The starting design is a 67-residue minibinder that sets its second helix and first strand against ribonuclease HI from Rosistilla. All structures and outcomes described here are model predictions, and experiments might show different effects on binding.

Target sequence: MVAALPEYLLVCETRLDEEDRHHWRFSLETILGQSVVEASDHEPCDLNRLALLAVVRGLEALDGPSCVTMMCSNRYVIHGLRNGLSAWRETRFSWDHFGRMVTIPNADLWRRIDRALDIHQVSTCWLSAAFLSQGRNAARMPESRPAPLDRIRKWLAGQAVADTPTFAVA

Starting binder sequence: SESKKEKVLSNLKKAYEKSGMSSSEKLALKFVALSAVESGIYDPVKIETYDGKEIIFDPKSGDIIIR

Folding the sequences together gives this model.
Amino acid sequence: MVAALPEYLLVCETRLDEEDRHHWRFSLETILGQSVVEASDHEPCDLNRLALLAVVRGLEALDGPSCVTMMCSNRYVIHGLRNGLSAWRETRFSWDHFGRMVTIPNADLWRRIDRALDIHQVSTCWLSAAFLSQGRNAARMPESRPAPLDRIRKWLAGQAVADTPTFAVA
Amino acid sequence: SESKKEKVLSNLKKAYEKSGMSSSEKLALKFVALSAVESGIYDPVKIETYDGKEIIFDPKSGDIIIR
């Protein structure tokens, strides 16, 4: 019998802050909705690299082999995981350019993701940036938010889902 | 809103029963449904999975479409 790995939800975002700086952010949560790790920072790089940083840092924050559902809105990340990574592994993260081997863009981060995929079972899902922004902001604003876990706990208990335990009281 | 919550729960259970959804897909759908209900988001939300499946949740109606 194979031992069940702990399950996490990893939500990865990029945005401009109030000073037009490019930020990455990730949130790592248990299936009960308990925050394990949240982190964000700004870095002077393009949005695709920024999105990869969120994914890399989120996966590396796990302290042991896990099952991860990763959600983001960046198509470059999704496309690379879906279509690119297997080919890049075969070419050691390089491709032939007129007889020379040239490193792919962001090879450093793709190598870190590849190592994380050897440890964790990762499934990816795309969600719109607008939804991720609105949902996360609304959930974090106390005035517009119901009692933290009470409402969610009652809603989940009404589902009778055996593989989803009741949220802990905050 | 209790009627809306109950309809969403019923439709979620139907979606779990009708589809061959993976644990990951069910978790993502649950996250979307909870976030939408708690945040008052009324526009339909689409989840695209790794294998190209689309899961659409309509918070107004509580309908879930898998295609």

On the binder's second helix, Phe31 rests on a hydrophobic patch formed by target Leu9, Val11 and Met71, while Val32 and Ser35 meet target Phe131. The binder's first strand runs alongside a target strand, with backbone hydrogen bonds from Glu48 to target Trp126 and from the following loop residue, Tyr50, to target Thr124. Further contacts reach the target's C-terminal region, including Ile152 and Trp155. Mutations are numbered on the binder, and each design is built on and compared with the baseline, the best design up to that point.

## Design 1: K46Y

Lys46, on the binder's first strand, only grazes target Trp126 and Leu127. Replacing it with tyrosine is predicted to diminish binding, and the model cannot place the binder with confidence. The sparse contacts of the lysine do not explain this, although a rigid ring may be harder to fit beside the paired strands. The starting design remains the baseline.

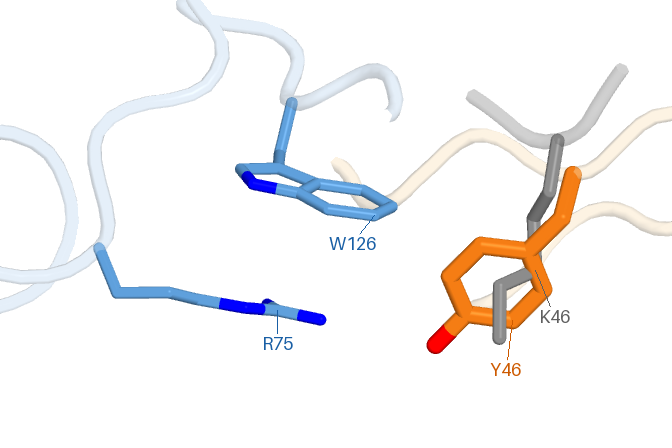
K46Y near target Arg75 and Trp126, with the old side chain in gray, the new one in orange and target residues in blue. These views use one predicted model apiece and draw its polar contacts as dashes; only those that persist from model to model count as bonds in the text.

## Design 2: L27H+F31W

Both mutations lie on the second helix, where Leu27 touches target Ile31 and Phe31 covers target Leu9, Val11 and Met71. The design is more likely to bind, by the model, and becomes the baseline.

His27 stays against target Ile31 and adds a hydrogen bond to Glu7. Trp31 keeps the original patch, extends to target Leu127, Phe131 and Leu132, and hydrogen-bonds to Glu29. Binder Ala28 loses target Met71, and binder Ile41 loses Phe131. The larger indole probably fills the hydrophobic site more completely, though this design cannot separate the two mutations.

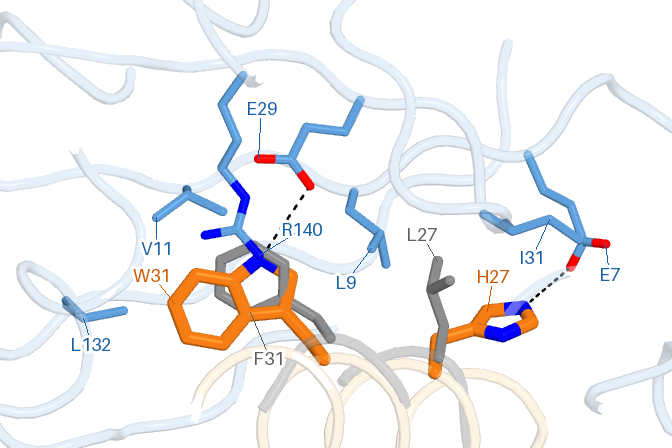
F31W and L27H with target Glu7, Leu9, Val11, Glu29, Ile31, Leu132 and Arg140.

## Design 3: V37I+E48K

Val37, on the second helix, contacts target Ile152. Strand residue Glu48 forms a salt bridge with target Arg75, lies against Trp126 and pairs with its backbone. Together the mutations are predicted to diminish binding sharply, and they are not kept.

No reliable bound arrangement emerges. A lysine facing target Arg75 would turn attraction into repulsion, a likelier cause than the extra carbon at position 37, but neither is tested alone.

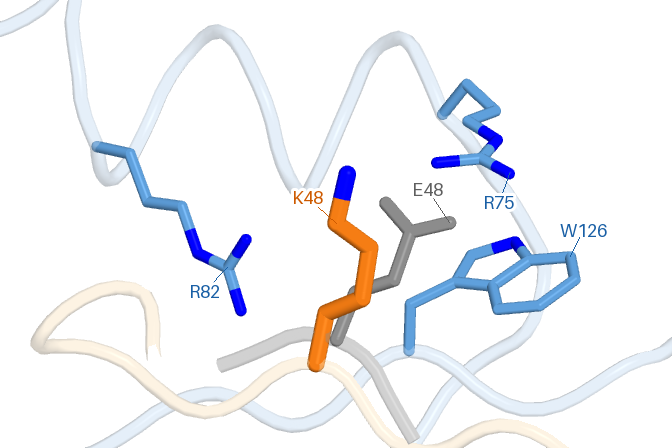
E48K with target Arg75, Arg82 and Trp126.

## Design 4: H27I

Binder His27 hydrogen-bonds to target Glu7 and touches Ile31. With isoleucine in its place, predicted binding is essentially unchanged, so the baseline keeps histidine.

Ile27 contacts target Ile31 and Thr69 but gives up the bond to Glu7. Binder Trp31 also loses its bond to target Glu29, and binder Val32 leaves Leu127. These hydrogen bonds therefore seem replaceable, which points to the bulk of Trp31 as the likelier source of the gain in design 2.

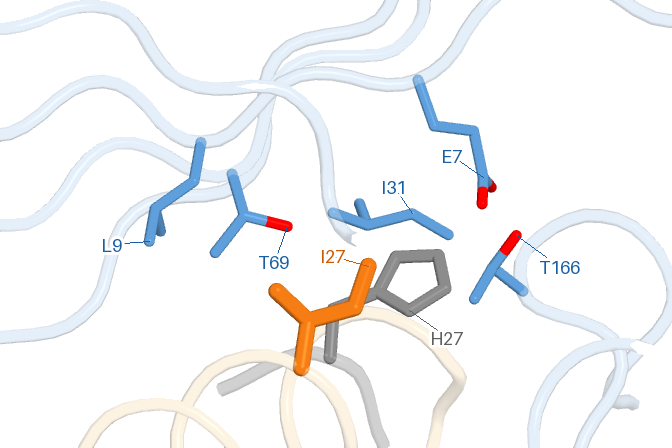
H27I with target Glu7, Leu9, Ile31, Thr69 and Thr166.

## Design 5: S35P+I47Q

Ser35 sits within the second helix against target Phe131, and Ile47 projects from the strand onto target Cys125 and Leu127. By the model, this design is far less likely to bind, and the baseline stands.

The binder's position becomes uncertain, and either mutation could be responsible. Proline lacks the backbone NH that a helix needs, while glutamine brings a polar amide to a nonpolar surface.

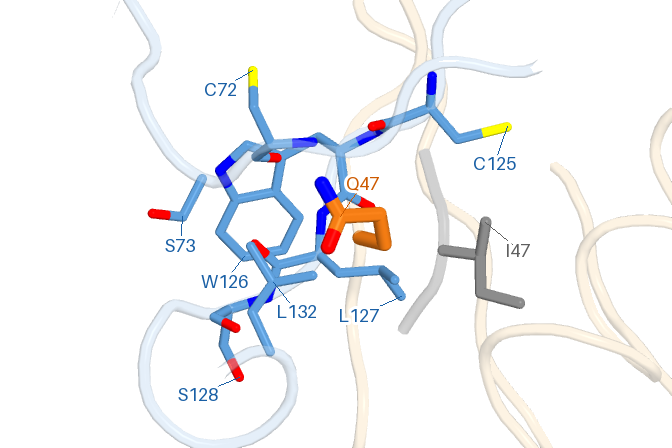
I47Q laid onto the earlier design's pose, with target Cys72, Ser73, Cys125, Trp126, Leu127, Ser128 and Leu132.

## Design 6: S19N

Ser19 lies in the loop before the second helix and has no persistent contact with the target. Asparagine here is predicted to boost binding and is carried forward.

Asn19 makes no lasting contact either. The binder shifts, however, so that its Ile41 regains target Phe131 and its Thr49 backbone hydrogen-bonds to target Arg82. The effect is presumably indirect, perhaps through the shape of the loop, and the contacts do not establish a cause.

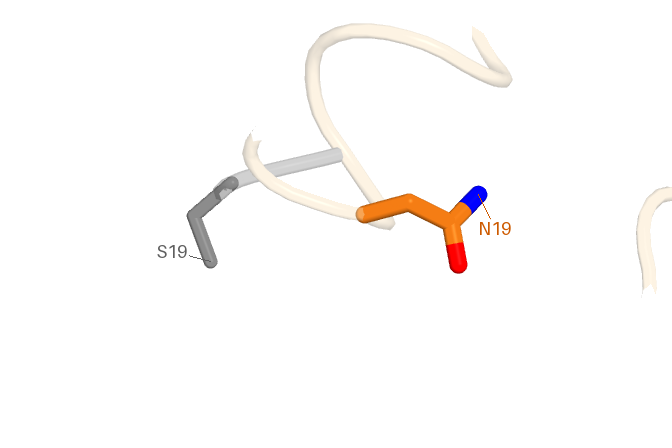
S19N, with no target residue close enough to be drawn.

## Design 7: W31F+I47W

Binder Trp31 spans the hydrophobic site from target Leu9 to Leu132 and bonds to Glu29, while binder Ile47 covers target Cys125 and Leu127. The pair of mutations is predicted to diminish binding greatly and is discarded.

The model finds no convincing placement. Phenylalanine at position 31 probably surrenders the indole's wider reach, but the starting design docked with that residue. This suggests that tryptophan is also too large for position 47.

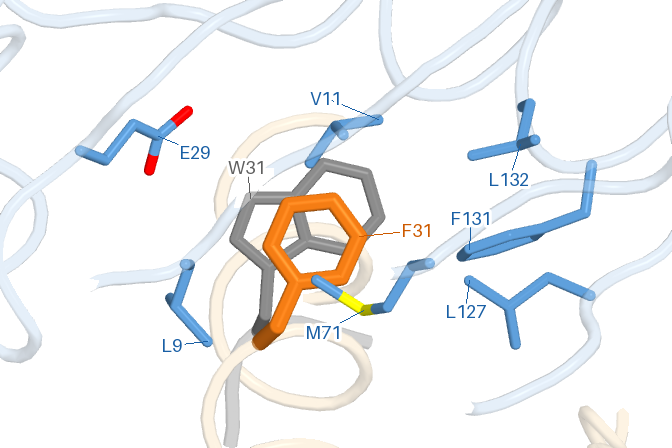
W31F laid onto the earlier design's pose, with target Leu9, Val11, Glu29, Met71, Leu127, Phe131 and Leu132.

## Design 8: K30Y+I47L

Lys30, on the second helix, just brushes target Ile31, and Ile47 rests on target Cys125 and Leu127. The design is about as likely to bind as the baseline, by the model, and does not replace it.

Leu47 preserves the isoleucine's contacts, as suits an aliphatic residue of the same size. Tyr30 reaches target Leu32, and binder Leu34 and Glu38 meet target Arg136. The contacts that binder Ile41 and Thr49 gained in design 6 disappear, so gains and losses may cancel.

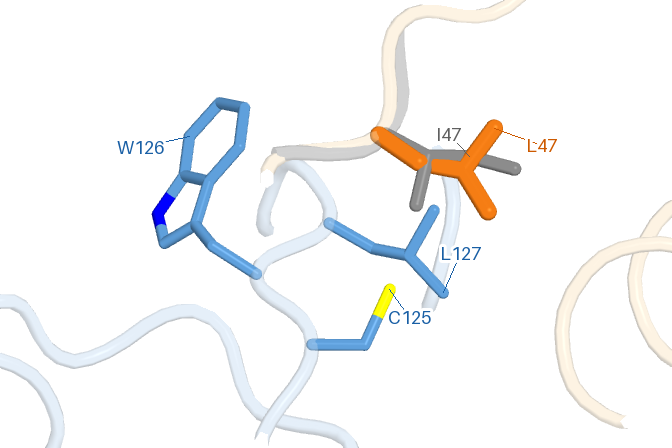
I47L with target Cys125, Trp126 and Leu127.

## Design 9: I41E+E48A

Ile41, in the loop after the second helix, lies against target Phe131 and Gln134. Glu48 engages target Arg75 and Trp126. This combination is much less likely to bind, by the model, and neither mutation is retained.

The predicted complex is too uncertain to give contacts. Glutamate would put a charge beside the target's aromatic ring, and alanine cannot form the salt bridge. Both are plausible costs, and their shares are unknown.

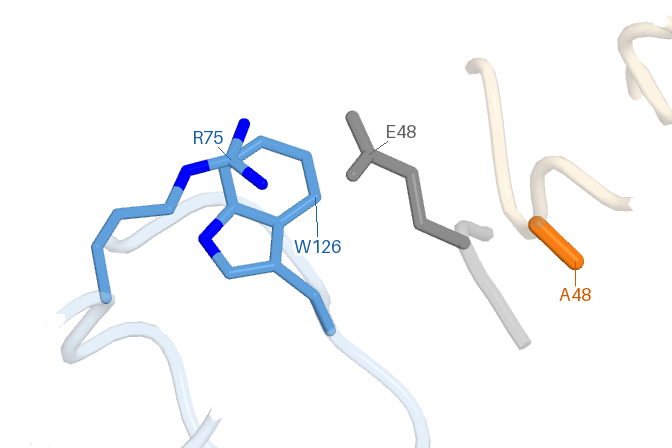
E48A laid onto the earlier design's pose, with target Arg75 and Trp126.

## Design 10: S24R+E38I

Near the start of the second helix, Ser24 hydrogen-bonds to target Thr69. Near its end, Glu38 now has only a glancing contact with target Arg140. The mutations are predicted to diminish binding severely, leaving the baseline as it was.

No dependable docking results. Since Glu38 contributes little contact, the more natural suspect is a long, charged arginine crowding the place of a small serine, though the pairing leaves this unproven.

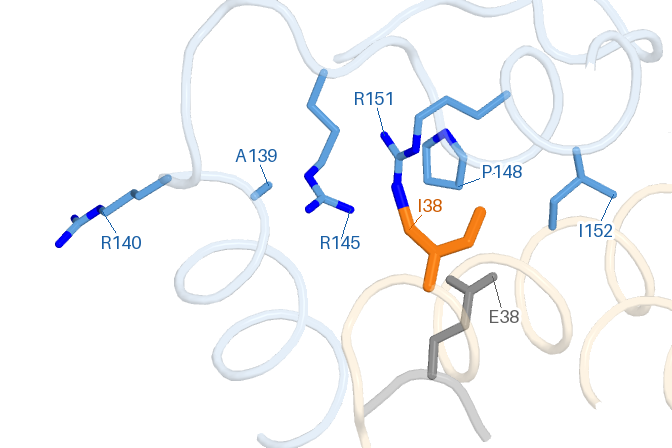
E38I with target Ala139, Arg140, Arg145, Pro148, Arg151 and Ile152.

## Design 11: I41Y+Y50Q

These mutations flank the first strand. Ile41 touches target Phe131 and Gln134, while the backbone of Tyr50 bonds to target Arg82 and Thr124. The model predicts a boost in binding, and the design becomes the baseline.

Tyr41 keeps the same partners. Gln50 maintains the backbone pairing, lies against target Arg82, and adds hydrogen bonds to the backbone and side chain of Thr124. Binder Thr49 also meets target Cys125. Glutamine's flexible amide plausibly secures the end of the strand pairing, although Tyr41 may contribute.

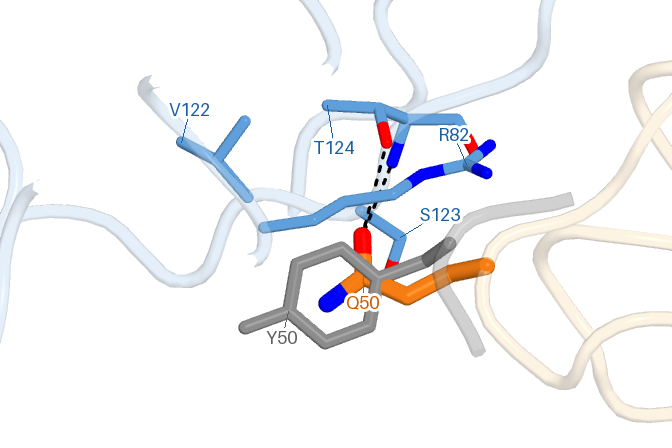
Y50Q with target Arg82, Val122, Ser123 and Thr124.

## Design 12: E38F

In this baseline, helix residue Glu38 has no consistent partner on the target. Phenylalanine leaves predicted binding about level and is not adopted.

Phe38 contacts target Arg151, Ile152 and Trp155, with a backbone hydrogen bond to Arg151. Binder Lys5 and Leu9 reach target Trp155 and Gln159, respectively, and binder Lys13 forms a salt bridge with Asp163. These additions bring no clear benefit, suggesting that the target's C-terminal region is a weak anchor.

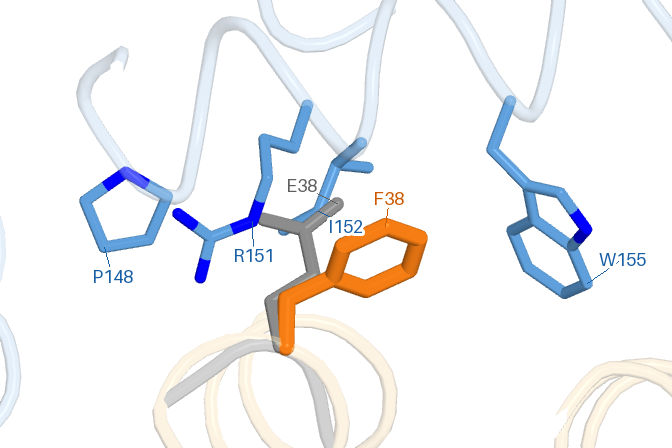
E38F, with the old binder laid onto the new pose, near target Pro148, Arg151, Ile152 and Trp155.

## Design 13: A28V+L34A

On the second helix, Ala28 touches target Cys125, while Leu34 has no stable contact. The design is neither clearly more nor less likely to bind, by the model, so the baseline is unchanged.

The binder moves, and Val28 contacts target Thr69 and Met71 as well as Cys125. Ala34 meets target Leu149, and binder Leu9 and Lys30 reach target Trp155 and Leu156, respectively. Position 28 appears to have room for valine, but the pair offers no net advantage.

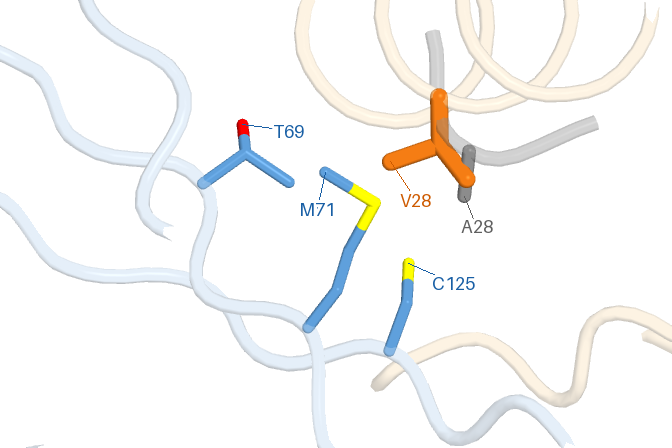
A28V with target Thr69, Met71 and Cys125.

## Design 14: Y41V

Loop residue Tyr41 lies against target Phe131 and Gln134. Shrinking it to valine makes little difference to predicted binding, and the baseline keeps tyrosine.

In a shifted pose, Val41 touches target Leu132. Binder Trp31 loses target Leu127 and Phe131, and binder Val32 also loses Phe131. In exchange, binder Ser23 bonds to target Glu7, and the backbone of binder Lys46 pairs with target Ser128. A ring at position 41 thus seems unnecessary, which favors Gln50 as the explanation for design 11.

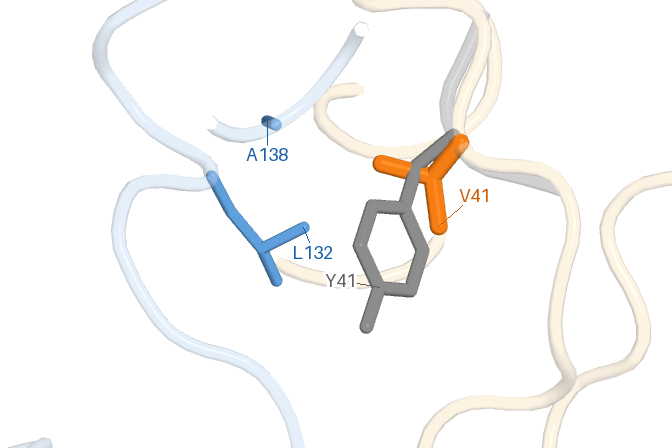
Y41V, with the old binder laid onto the new pose, near target Leu132 and Ala138.

## Design 15: S35A+E48S

Helix residue Ser35 lightly contacts target Phe131, Gly135 and Ala139. Glu48 holds the salt bridge to target Arg75 and makes backbone bonds to Arg82 and Trp126. The mutations are predicted to diminish binding and are dropped.

Ala35 still skims target Phe131. Ser48 retains the backbone bonds and the contact with Trp126 and adds a hydrogen bond to Arg82, but the salt bridge is gone. Losing the negative charge is the likely cost, consistent with designs 3 and 9, although each includes a second mutation.

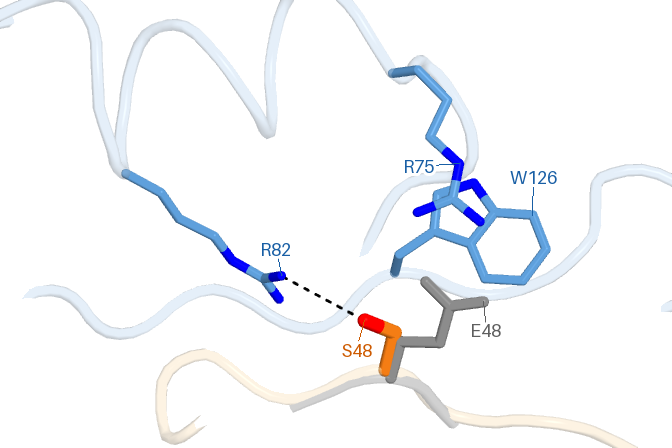
E48S with target Arg75, Arg82 and Trp126.

## Design 16: A36L+I47R

Ala36, on the second helix, faces target Phe131, and Ile47 covers target Cys125 and Leu127. This design is far less likely to bind, by the model, and is not carried forward.

The binder again lacks a well-defined position. Arginine would bring a long, charged side chain into a nonpolar contact, and leucine may crowd target Phe131. Either could account for the result.

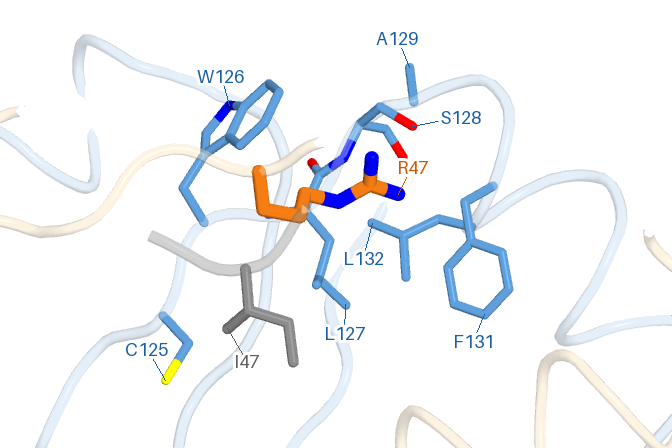
I47R laid onto the earlier design's pose, with target Cys125, Trp126, Leu127, Ser128, Ala129, Phe131 and Leu132.

## Final design and target preferences

The best overall is design 11, which carries S19N+L27H+F31W+I41Y+Y50Q. By the model, it is far more likely to bind than the starting design, and its interface is predicted with confidence.

Final binder sequence: SESKKEKVLSNLKKAYEKNGMSSSEKHALKWVALSAVESGYYDPVKIETQDGKEIIFDPKSGDIIIR

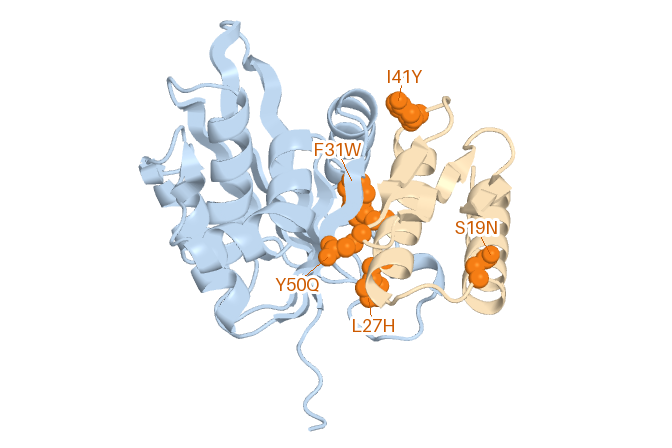
The final complex, with the target in pale blue, the binder in pale orange and side chains that differ from the start as orange spheres.

The predictions favor a binder that fills the target's hydrophobic site with a helix and pairs a strand with target Thr124 and Trp126. On the helix, they favor tryptophan at position 31, reaching from target Leu9, Val11 and Met71 to Leu127, Phe131 and Leu132. Along the strand, they favor isoleucine or leucine at 47 over target Cys125 and Leu127, glutamate at 48 opposite Arg75, and glutamine at 50 to bond with Thr124. Asparagine at binder position 19 helps for reasons that remain unclear.

Binder positions 27 and 41 are more permissive, accepting histidine or isoleucine and tyrosine or valine, respectively, and extra contacts with the target's C-terminal region bring little predicted gain. The predictions argue against tyrosine at 46 and, on evidence from paired mutations only, against polar, charged or oversized side chains at 47 and loss of the acid at 48. More tentatively, they disfavor bulky replacements for Ser24 and Ala36, proline within the binding helix, and a negative charge at 41.